# Reading a Modelled Interface: A Minibinder for a RIO1 Family Kinase/ATPase

The target is a RIO1 family regulatory kinase/ATPase from *Streptococcus pneumoniae*; the sequence shown may be one domain of it.

Target sequence: MKGVPLNRWVTNNFPLYEVVDKTKDYLLRVSKIVEKLIDLTNKFHSENVYHQDLHLGNILVKDEDEISIIDWEQAVFSNDEKVVHKVAASGFRSWRETLPSEIDWYGIRQIAHYLYMPLVTTSDLTYNYVSQTRIEGKKLFESLGYTREHIDYVESLLSYLDSKCPQIENISRKM

Starting binder sequence: SLEFFVNTYEKNSENADEIDLKKIRLALKILIRIMKMQDDDSEEKKELIRRTEELLQEVEERLQ

Folding the sequences together gives this model.
């Protein structure tokens, strides 16, 4: 079976009004998907392959949350390639990145934040809006009965991915 | 503020295709849940909730 694009997976699985057991699985499933994306990205980067077009539509989710990455037509085979981009998927590529690897990590970061709190459909995510969605996400999952352990683990993955993206404008809290 | 998100989704919904409209539907449901969880009974919040619920209804009708 081919799998479902990640954007559809989220709309089908996000736990809005679910009670008890089903909602407890969502954050565990998200953590597994994000871990696999990190592992895959490290793997193809170690082979000098840089995807450059990572977004929700290019990640397929199969049974048991197995994932595959598709649509490699923008890929390059050296991190020394000059980054050239004219049109990008909304919210999943930054125009600030200068290395192909940085483009991929930014895409994975944006994907992970969307899985946690799917409030982004635009290309302009600033640090303040991402931080706000994490705060609201934590409150939401607590109200749905998720344990602190599950919430904290997913948030640790988000923080790790934040650290992979030093090009994100780090404007003071005032901004 | 949450009003920024509501305004963005309202604008983006005008010509959204089915895939984007489903994303907007999910986002609106989340926003309504979050706003109702806040301990804020101001008229501004009540109006924002009502406005967001109306937008959600319009989006649901377009997806049927």
């Amino acid at each position: 079976m081919k799998g479902v694009p990640l954007n559809r997976w989220v709309t089908n699985n996000f736990p809005l009004y679910e009670v008890v057991d089903k909602t407890k699985d969502y954050l565990l499933r998200v953590s597994k998907i994000v871990e696999k994306l990190i592992d895959l990205t490290n793997k193809f980067h170690s082979e000098n392959v840089y995807h450059q077009d990572l977004h929700l539509g290019n990640i397929l989710v199969k049974d048991e949350d197995e994932i595959s990455i598709i649509d490699w037509e923008q890929a390059v085979f050296s991190n020394d390639e000059k980054v050239v981009h004219k049109v990008a998927a909304s919210g999943f590529r930054s125009w600030r990145e200068t290395l192909p690897s940085e483009i991929d990590w930014y895409g994975i970061r944006q994907i992970a934040h969307y899985l946690y709190m799917p409030l982004v459909t635009t290309s302009d995510l600033t640090y303040n809006y991402v931080s706000q969605t994490r705060i609201e996400g934590k409150k939401l999952f607590e109200s749905l009965g998720y344990t602190r352990e599950h919430i904290d683990y997913v948030e640790s993955l988000l923080s790790y991915l934040d650290s992979k993206c030093p090009q994100i404008e780090n404007i003071s809290r005032k901004m | 503020s949450l009003e920024f998100f509501v305004n963005t989704y309202e604008k983006n919904s005008e010509n959204a295709d089915e895939i984007d409209l489903k994303k907007i539907r999910l986002a609106l449901k989340i926003l309504i849940r979050i706003m109702k969880m806040q301990d804020d009974d101001s008229e501004e919040k009540k109006e924002l909730i009502r406005r967001t619920e109306e937008l959600l209804q319009e989006v649901e009708e377009r997806l049927q």

Every structure and every outcome below is computed; no assay has tested any of them.

## Tyr9 and the target's Leu119

**Round 1** makes one mutation, Tyr9→Gly, in helix 1 of the binder. In the parent, here the starting design, the Tyr9 side chain hydrogen-bonds to the backbone of the target's Leu119 and lies against that residue. The variant is less likely to bind, by the model. Gly9 comes only loosely near the target's Tyr17, the pose shifts, and two contacts vanish elsewhere: binder Phe4 with target Tyr129, and binder Arg33 with the backbone of target Leu16. Glycine has no side chain to replace what tyrosine offers, which probably accounts for much of the loss. The parent stays.

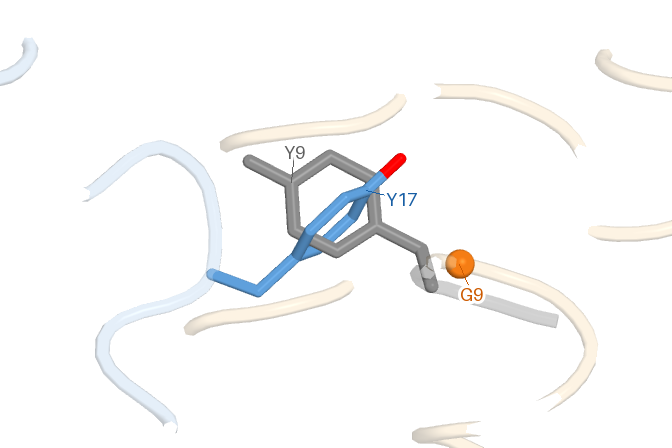
Close-up of Tyr9→Gly, with the old side chain in gray, the new residue in orange and the target's Tyr17 in blue. The close-ups each come from a single predicted structure, whose polar contacts are dashed; only those that persist from model to model count as bonds in the text.

**Round 2** combines Tyr9→Thr/Ile19→Leu/Ile34→Tyr. Ile19, in helix 2, only grazes the target's Asn7, while Ile34, further along that helix, rests against the target's Glu136. The trio is predicted to impair binding, and the parent is kept. Thr9 and Leu19 find no lasting partner; Tyr34 moves to the target's Leu140. The shifted pose gives binder Asn12 a hydrogen bond to target Thr121, but binder Lys23 loses target Asn7. Threonine may be too small to stand in for Tyr9, though the three effects cannot be separated.

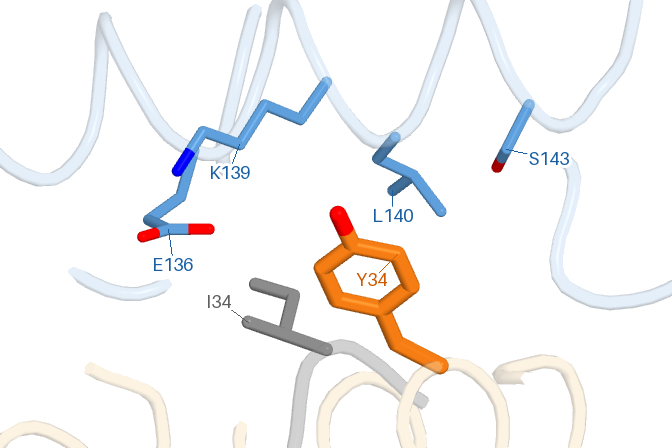
Close-up of Ile34→Tyr beside the target's Glu136, Lys139, Leu140 and Ser143.

## Helix 2 over Phe14, Leu16, Pro118 and Leu119

**Round 3** tries Asn12→Ile/Lys29→Tyr/Ile30→Ser. In the parent, Asn12 has only a light touch on the target's Thr121, and Lys29 lies along the target's Leu16. Ile30 is more deeply involved, nestling among the target's Phe14, Leu16, Pro118 and Leu119. The modelled interface deteriorates badly, so nothing is carried forward. The model no longer settles on a reliable placement, leaving no new contacts to interpret. Serine offers far less greasy surface than isoleucine, a plausible contributor, but the other two mutations may share the blame.

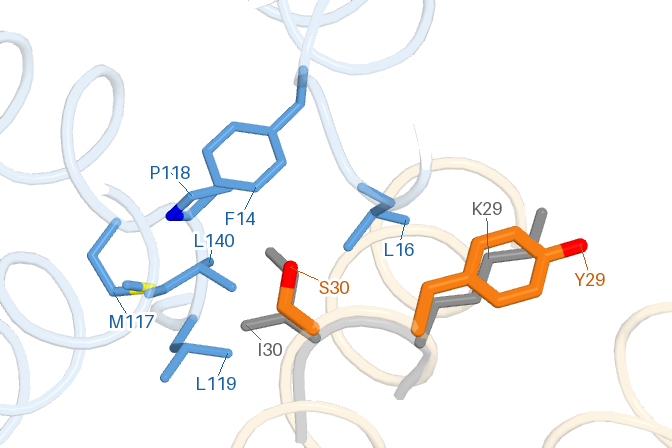
Close-up of Ile30→Ser and Lys29→Tyr, laid onto the earlier design's pose, near the target's Phe14, Leu16, Pro118 and Leu119.

**Round 4** brings Phe5→Tyr/Leu26→Tyr/Gln38→Leu. Phe5, in helix 1, touches the target's Leu119, Tyr129 and Thr133. Leu26 sits against the target's Val10, Phe14, Leu16 and Pro118, and Gln38, in a loop, brushes the target's Glu136. This variant is far less likely to bind, by the model, and the parent stands. Again no dependable pose emerges. Tyrosine is bulkier and more polar than leucine, so position 26 is one suspect, but this round alone cannot convict it.

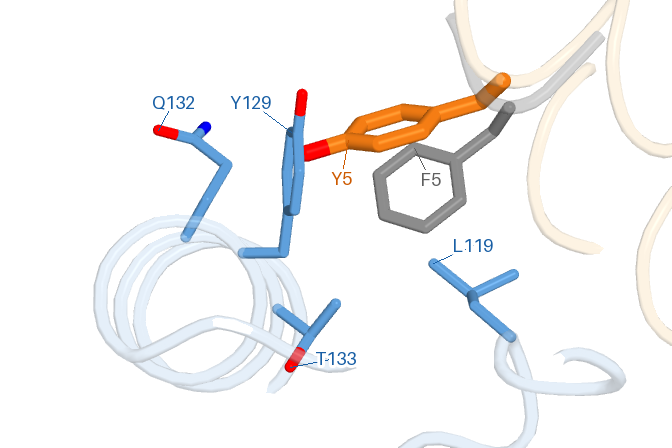
Close-up of Phe5→Tyr, laid onto the earlier design's pose, near the target's Leu119, Tyr129, Gln132 and Thr133.

**Round 5** changes a single residue, Leu31→Lys. Leu31 is in helix 2 and packs against the target's Leu119. The mutation is predicted to impair binding severely, and it is dropped. The complex has no trustworthy arrangement in the model, so Lys31 cannot be assigned a contact. With only one change made, the loss belongs to this position; a likely reason is that a positive charge is a poor substitute for a greasy side chain facing leucine.

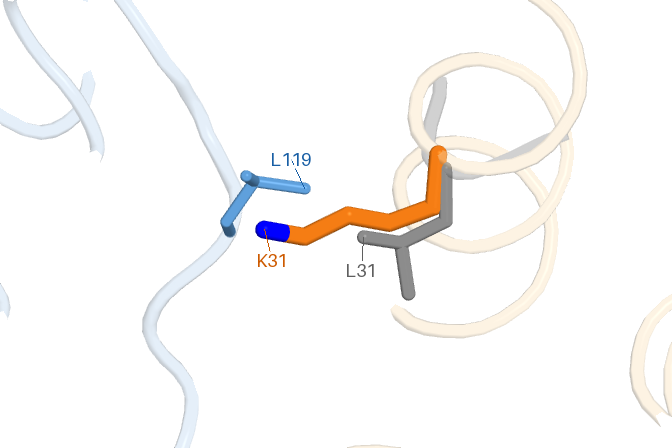
Close-up of Leu31→Lys, laid onto the earlier design's pose, with the target's Leu119.

## From Tyr129 across to Ser143

**Round 6** joins Phe4→Asp/Arg33→Lys/Ile34→Phe. Phe4 lies against the target's Tyr129. Arg33 hydrogen-bonds to the backbone of the target's Leu16 and to Ser143, and also covers Leu140; Ile34 still contacts the target's Glu136. The modelled interface deteriorates sharply, and the parent is unchanged. No pose can be relied on here either. Replacing an aromatic ring with a charged side chain at position 4 may hurt, but nothing in this round isolates it from the changes at 33 and 34.

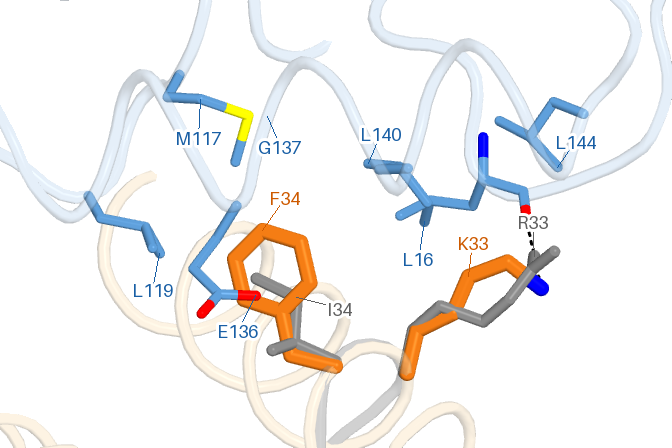
Close-up of Arg33→Lys and Ile34→Phe near the target's Leu16, Glu136, Leu140 and neighboring residues.

## The start of helix 2, near Asn7 and Arg8

**Round 7** is the single mutation Lys23→Asp. Lys23 leans against the target's Asn7. The variant is more likely to bind, by the model, and becomes the new parent. Asp23 now hydrogen-bonds to Asn7. The target's basic Arg8 is next door, so a negative side chain may simply suit this neighborhood better than a positive one.

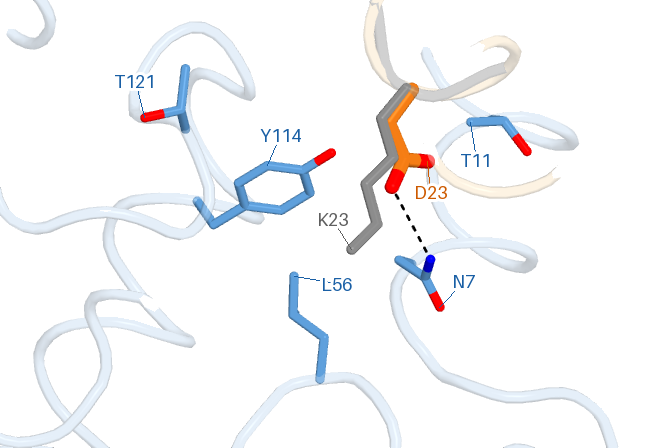
Close-up of Lys23→Asp near the target's Asn7, Thr11 and Tyr114.

**Round 8** adds Ser13→Ala/Ile19→Tyr/Lys22→Glu. Ser13, in helix 1, has no steady contact; Ile19 skims the target's Asn7 and Arg8, and Lys22 the target's Thr11. Together the mutations are predicted to improve binding, and all three join Asp23 in the parent. Tyr19 hydrogen-bonds to Asn7 and packs on both Asn7 and Arg8, while its backbone hydrogen-bonds to Arg8. Glu22 lies against Arg8, and binder Tyr9 gains a hydrogen bond to the backbone of target Val120. Exchanging a positive for a negative charge beside Arg8 is a sensible partial explanation, but the credit remains shared.

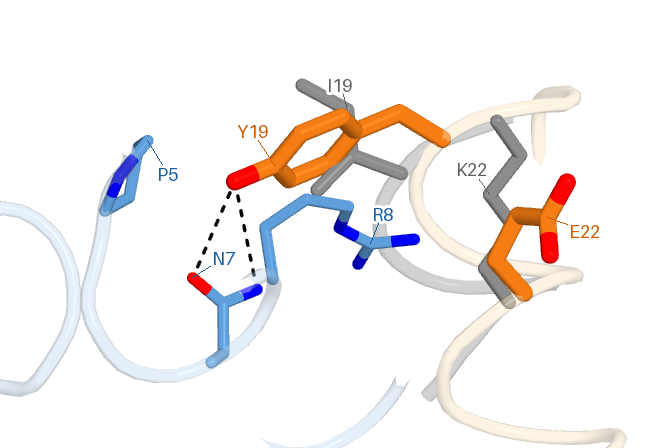
Close-up of Ile19→Tyr and Lys22→Glu near the target's Pro5, Asn7 and Arg8.

## Ala27, the phenylalanines and Leu26

**Round 9** tests Ala27→Asp. Ala27 is a small helix 2 residue that fits against the target's Leu119. The model makes this variant much less likely to bind, and the parent holds. Asp27 does form a hydrogen bond to the target's Tyr114, but the pose shifts and Tyr19 loses its hydrogen bonds to Asn7 and Arg8. Placing a charge where a small nonpolar side chain meets leucine probably costs more than the new bond returns.

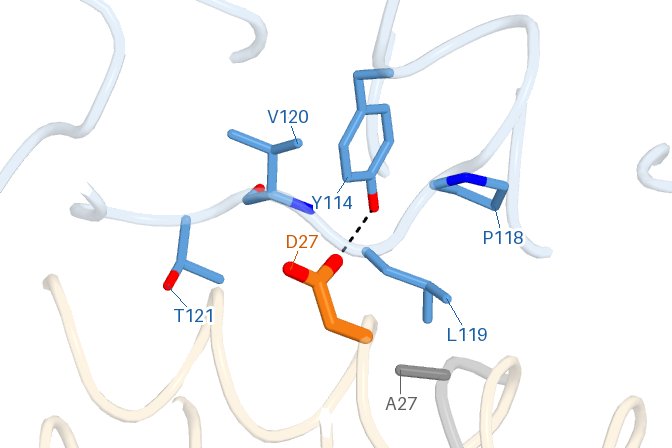
Close-up of Ala27→Asp near the target's Tyr114, Pro118 and Leu119.

**Round 10** combines Leu2→Val/Phe4→Ile/Phe5→Tyr, all in helix 1. In the current parent, Leu2 and Phe4 have no steady contact, while Phe5 keeps the target's Leu119, Tyr129 and Thr133. Predicted binding is essentially level, so the parent is retained. Ile4 packs on the target's Leu125 and Tyr129, and Tyr5 keeps all three of Phe5's partners. Against that, binder Tyr9 no longer packs on Leu119 and Tyr19 loses its hydrogen bond to Asn7. Tyrosine is still aromatic, which may be why position 5 accepts it in this setting.

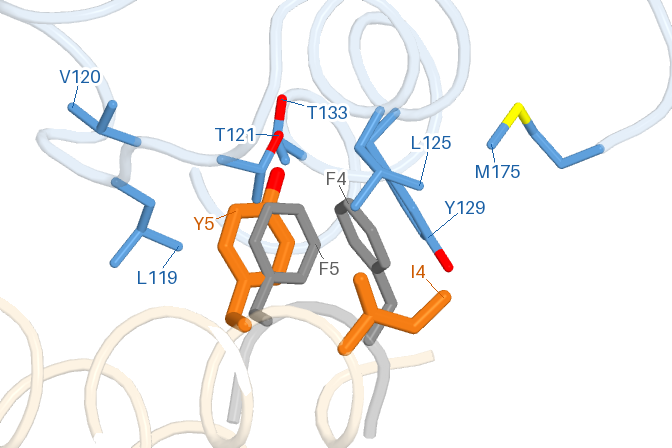
Close-up of Phe5→Tyr and Phe4→Ile near the target's Leu119, Leu125, Tyr129 and Thr133.

**Round 11** makes Asn7→Thr/Glu22→Tyr/Leu26→Arg in the binder. Its own Asn7 has no steady contact; Glu22 lies on the target's Arg8, and Leu26 on the target's Val10, Phe14 and Pro118. Binding is predicted to suffer heavily, and the mutations are discarded. Arg26 merely grazes the target's Tyr114, Tyr22 contacts nothing steadily, and the shifted pose strips Tyr19 of its hydrogen bonds. A charged side chain seems ill-suited to Leu26's greasy surroundings, though losing Glu22 could matter too.

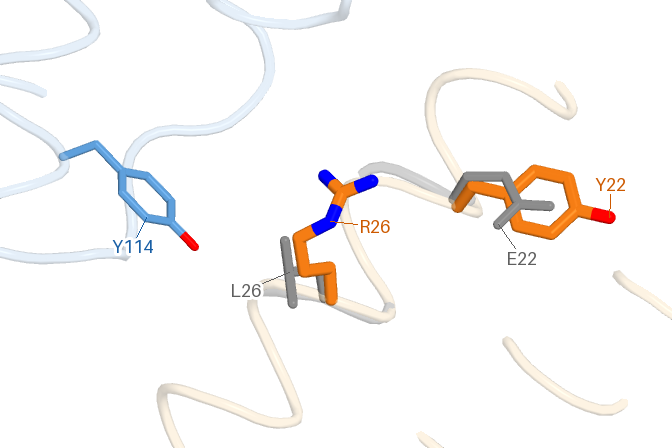
Close-up of Leu26→Arg and Glu22→Tyr, with the old binder laid onto the new pose, near the target's Tyr114.

## Around Arg8 and Tyr17

**Round 12** returns to position 19 with Tyr19→Asn. Tyr19 has the contacts with the target's Asn7 and Arg8 gained in round 8. The modelled interface improves, and Asn19 enters the parent. It keeps the backbone hydrogen bond to Arg8 and adds another hydrogen bond to that residue, while giving up the contacts with Asn7. A compact polar side chain may suit this polar, charged spot better than a large ring.

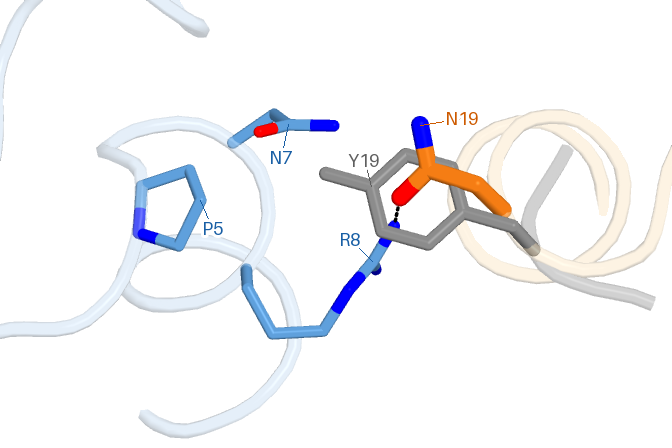
Close-up of Tyr19→Asn near the target's Pro5, Asn7 and Arg8.

**Round 13** is Lys11→Tyr, in helix 1. Lys11 has no steady contact with the target. The model sees no real difference, and the parent remains. Tyr11 finds no partner either, though binder Arg33 stops packing on target Tyr17. A side chain that meets nothing before or after would be expected to matter little.

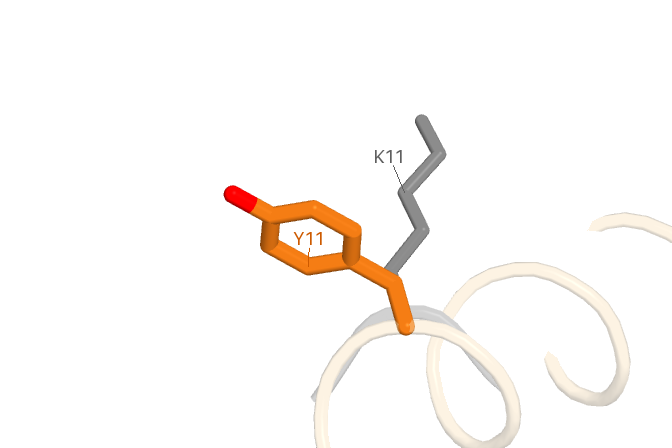
Close-up of Lys11→Tyr, where no target residue is close enough to be drawn.

**Round 14** is Lys36→Glu, in helix 2. Lys36 also lacks a steady contact. Predicted binding is about as before, so the mutation is not adopted. Glu36 does gain a hydrogen bond to the target's Tyr17; the contacts do not explain why this brings no benefit.

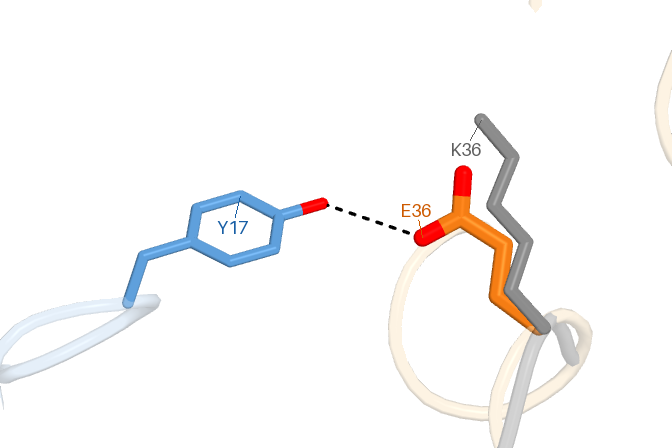
Close-up of Lys36→Glu near the target's Tyr17.

**Round 15** groups Lys11→Tyr/Asn12→Gln/Asn19→Ile. Lys11 is free of the target, Asn12 touches Thr121 lightly, and Asn19 holds its two hydrogen bonds to Arg8. The combination is less likely to bind, by the model, and the parent survives. None of the three new side chains makes a steady contact, although binder Asp20 forms a salt bridge with Arg8. Isoleucine cannot hydrogen-bond through its side chain, a probable factor. Tyr11 made no difference alone, but Gln12 is not excluded.

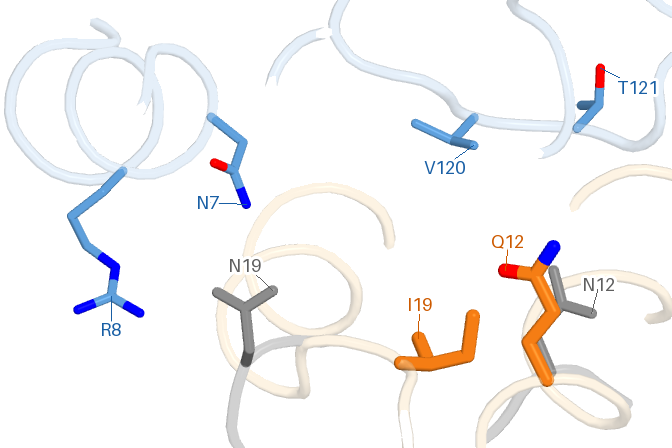
Close-up of Asn12→Gln and Asn19→Ile near the target's Asn7, Arg8, Val120 and Thr121.

**Round 16** is Asp23→Leu. Asp23 now hydrogen-bonds to the target's Asn7, packs on it, and forms a salt bridge with Arg8. The mutation is predicted to impair binding severely, and it is rejected. Leu23 packs on the target's Asn7, Thr11 and Tyr114, yet Glu22 loses its packing on Arg8 and Arg33 its packing on Tyr17. More greasy contact apparently does not make up for the missing negative charge.

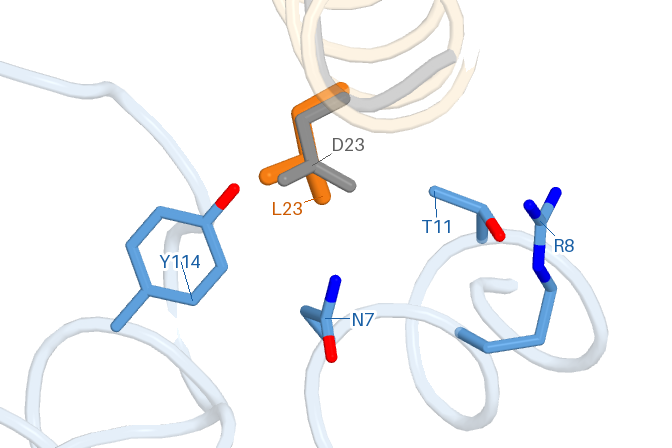
Close-up of Asp23→Leu near the target's Asn7, Arg8, Thr11 and Tyr114.

## The design that remains

The best design is the parent set in round 12. It differs from the start by Ser13→Ala/Ile19→Asn/Lys22→Glu/Lys23→Asp, and the model makes it far more likely to bind than the starting design.

Final binder sequence: SLEFFVNTYEKNAENADENDLEDIRLALKILIRIMKMQDDDSEEKKELIRRTEELLQEVEERLQ

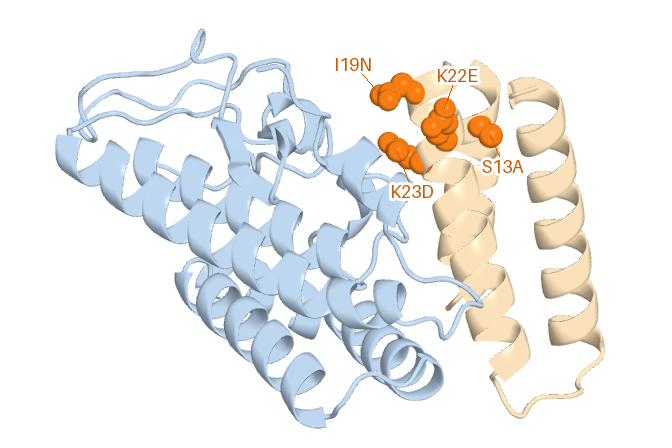
The whole final complex, with the target in pale blue, the binder in pale orange and the side chains that differ from the start as orange spheres.

## What this target wants from a binder

The predictions favor a greasy center with a polar, negatively charged edge.

In the center, helix 2 should present nonpolar side chains to the target's Val10, Phe14, Leu16, Pro118 and Leu119. The clearest evidence is at Leu31 and Ala27, where a single charged replacement is heavily penalized; position 27 also sits well with a small residue. Leu26 and Ile30 appear to follow the same rule, but their replacements were only tried in groups.

On helix 1, Tyr9 is worth keeping: it combines packing with hydrogen bonds to the loop backbone at Leu119 and Val120, and glycine alone weakens the prediction. Position 5 favors an aromatic residue and seems to accept Phe or Tyr. Position 4 tolerates Ile in one combination; Asp appeared only in a group that failed.

At the edge, the target's Arg8 and Asn7 call for Asp at 23, which is predicted to beat both Lys and Leu. Glu at 22 fits the same logic, less firmly, since it was never isolated. At 19, a compact polar Asn is favored over Tyr, and probably over Ile.

Arg33, Ile34 and Met37 cover the far end, near the target's Glu136, Leu140 and Ser143. Keeping them is the cautious choice, as changes at 33 and 34 came only in losing groups and 37 was never varied. Positions 11 and 36 make little difference to the prediction.

Above all, avoid charges in the greasy center, and avoid trading away the negative charge beside Arg8 for extra nonpolar contact.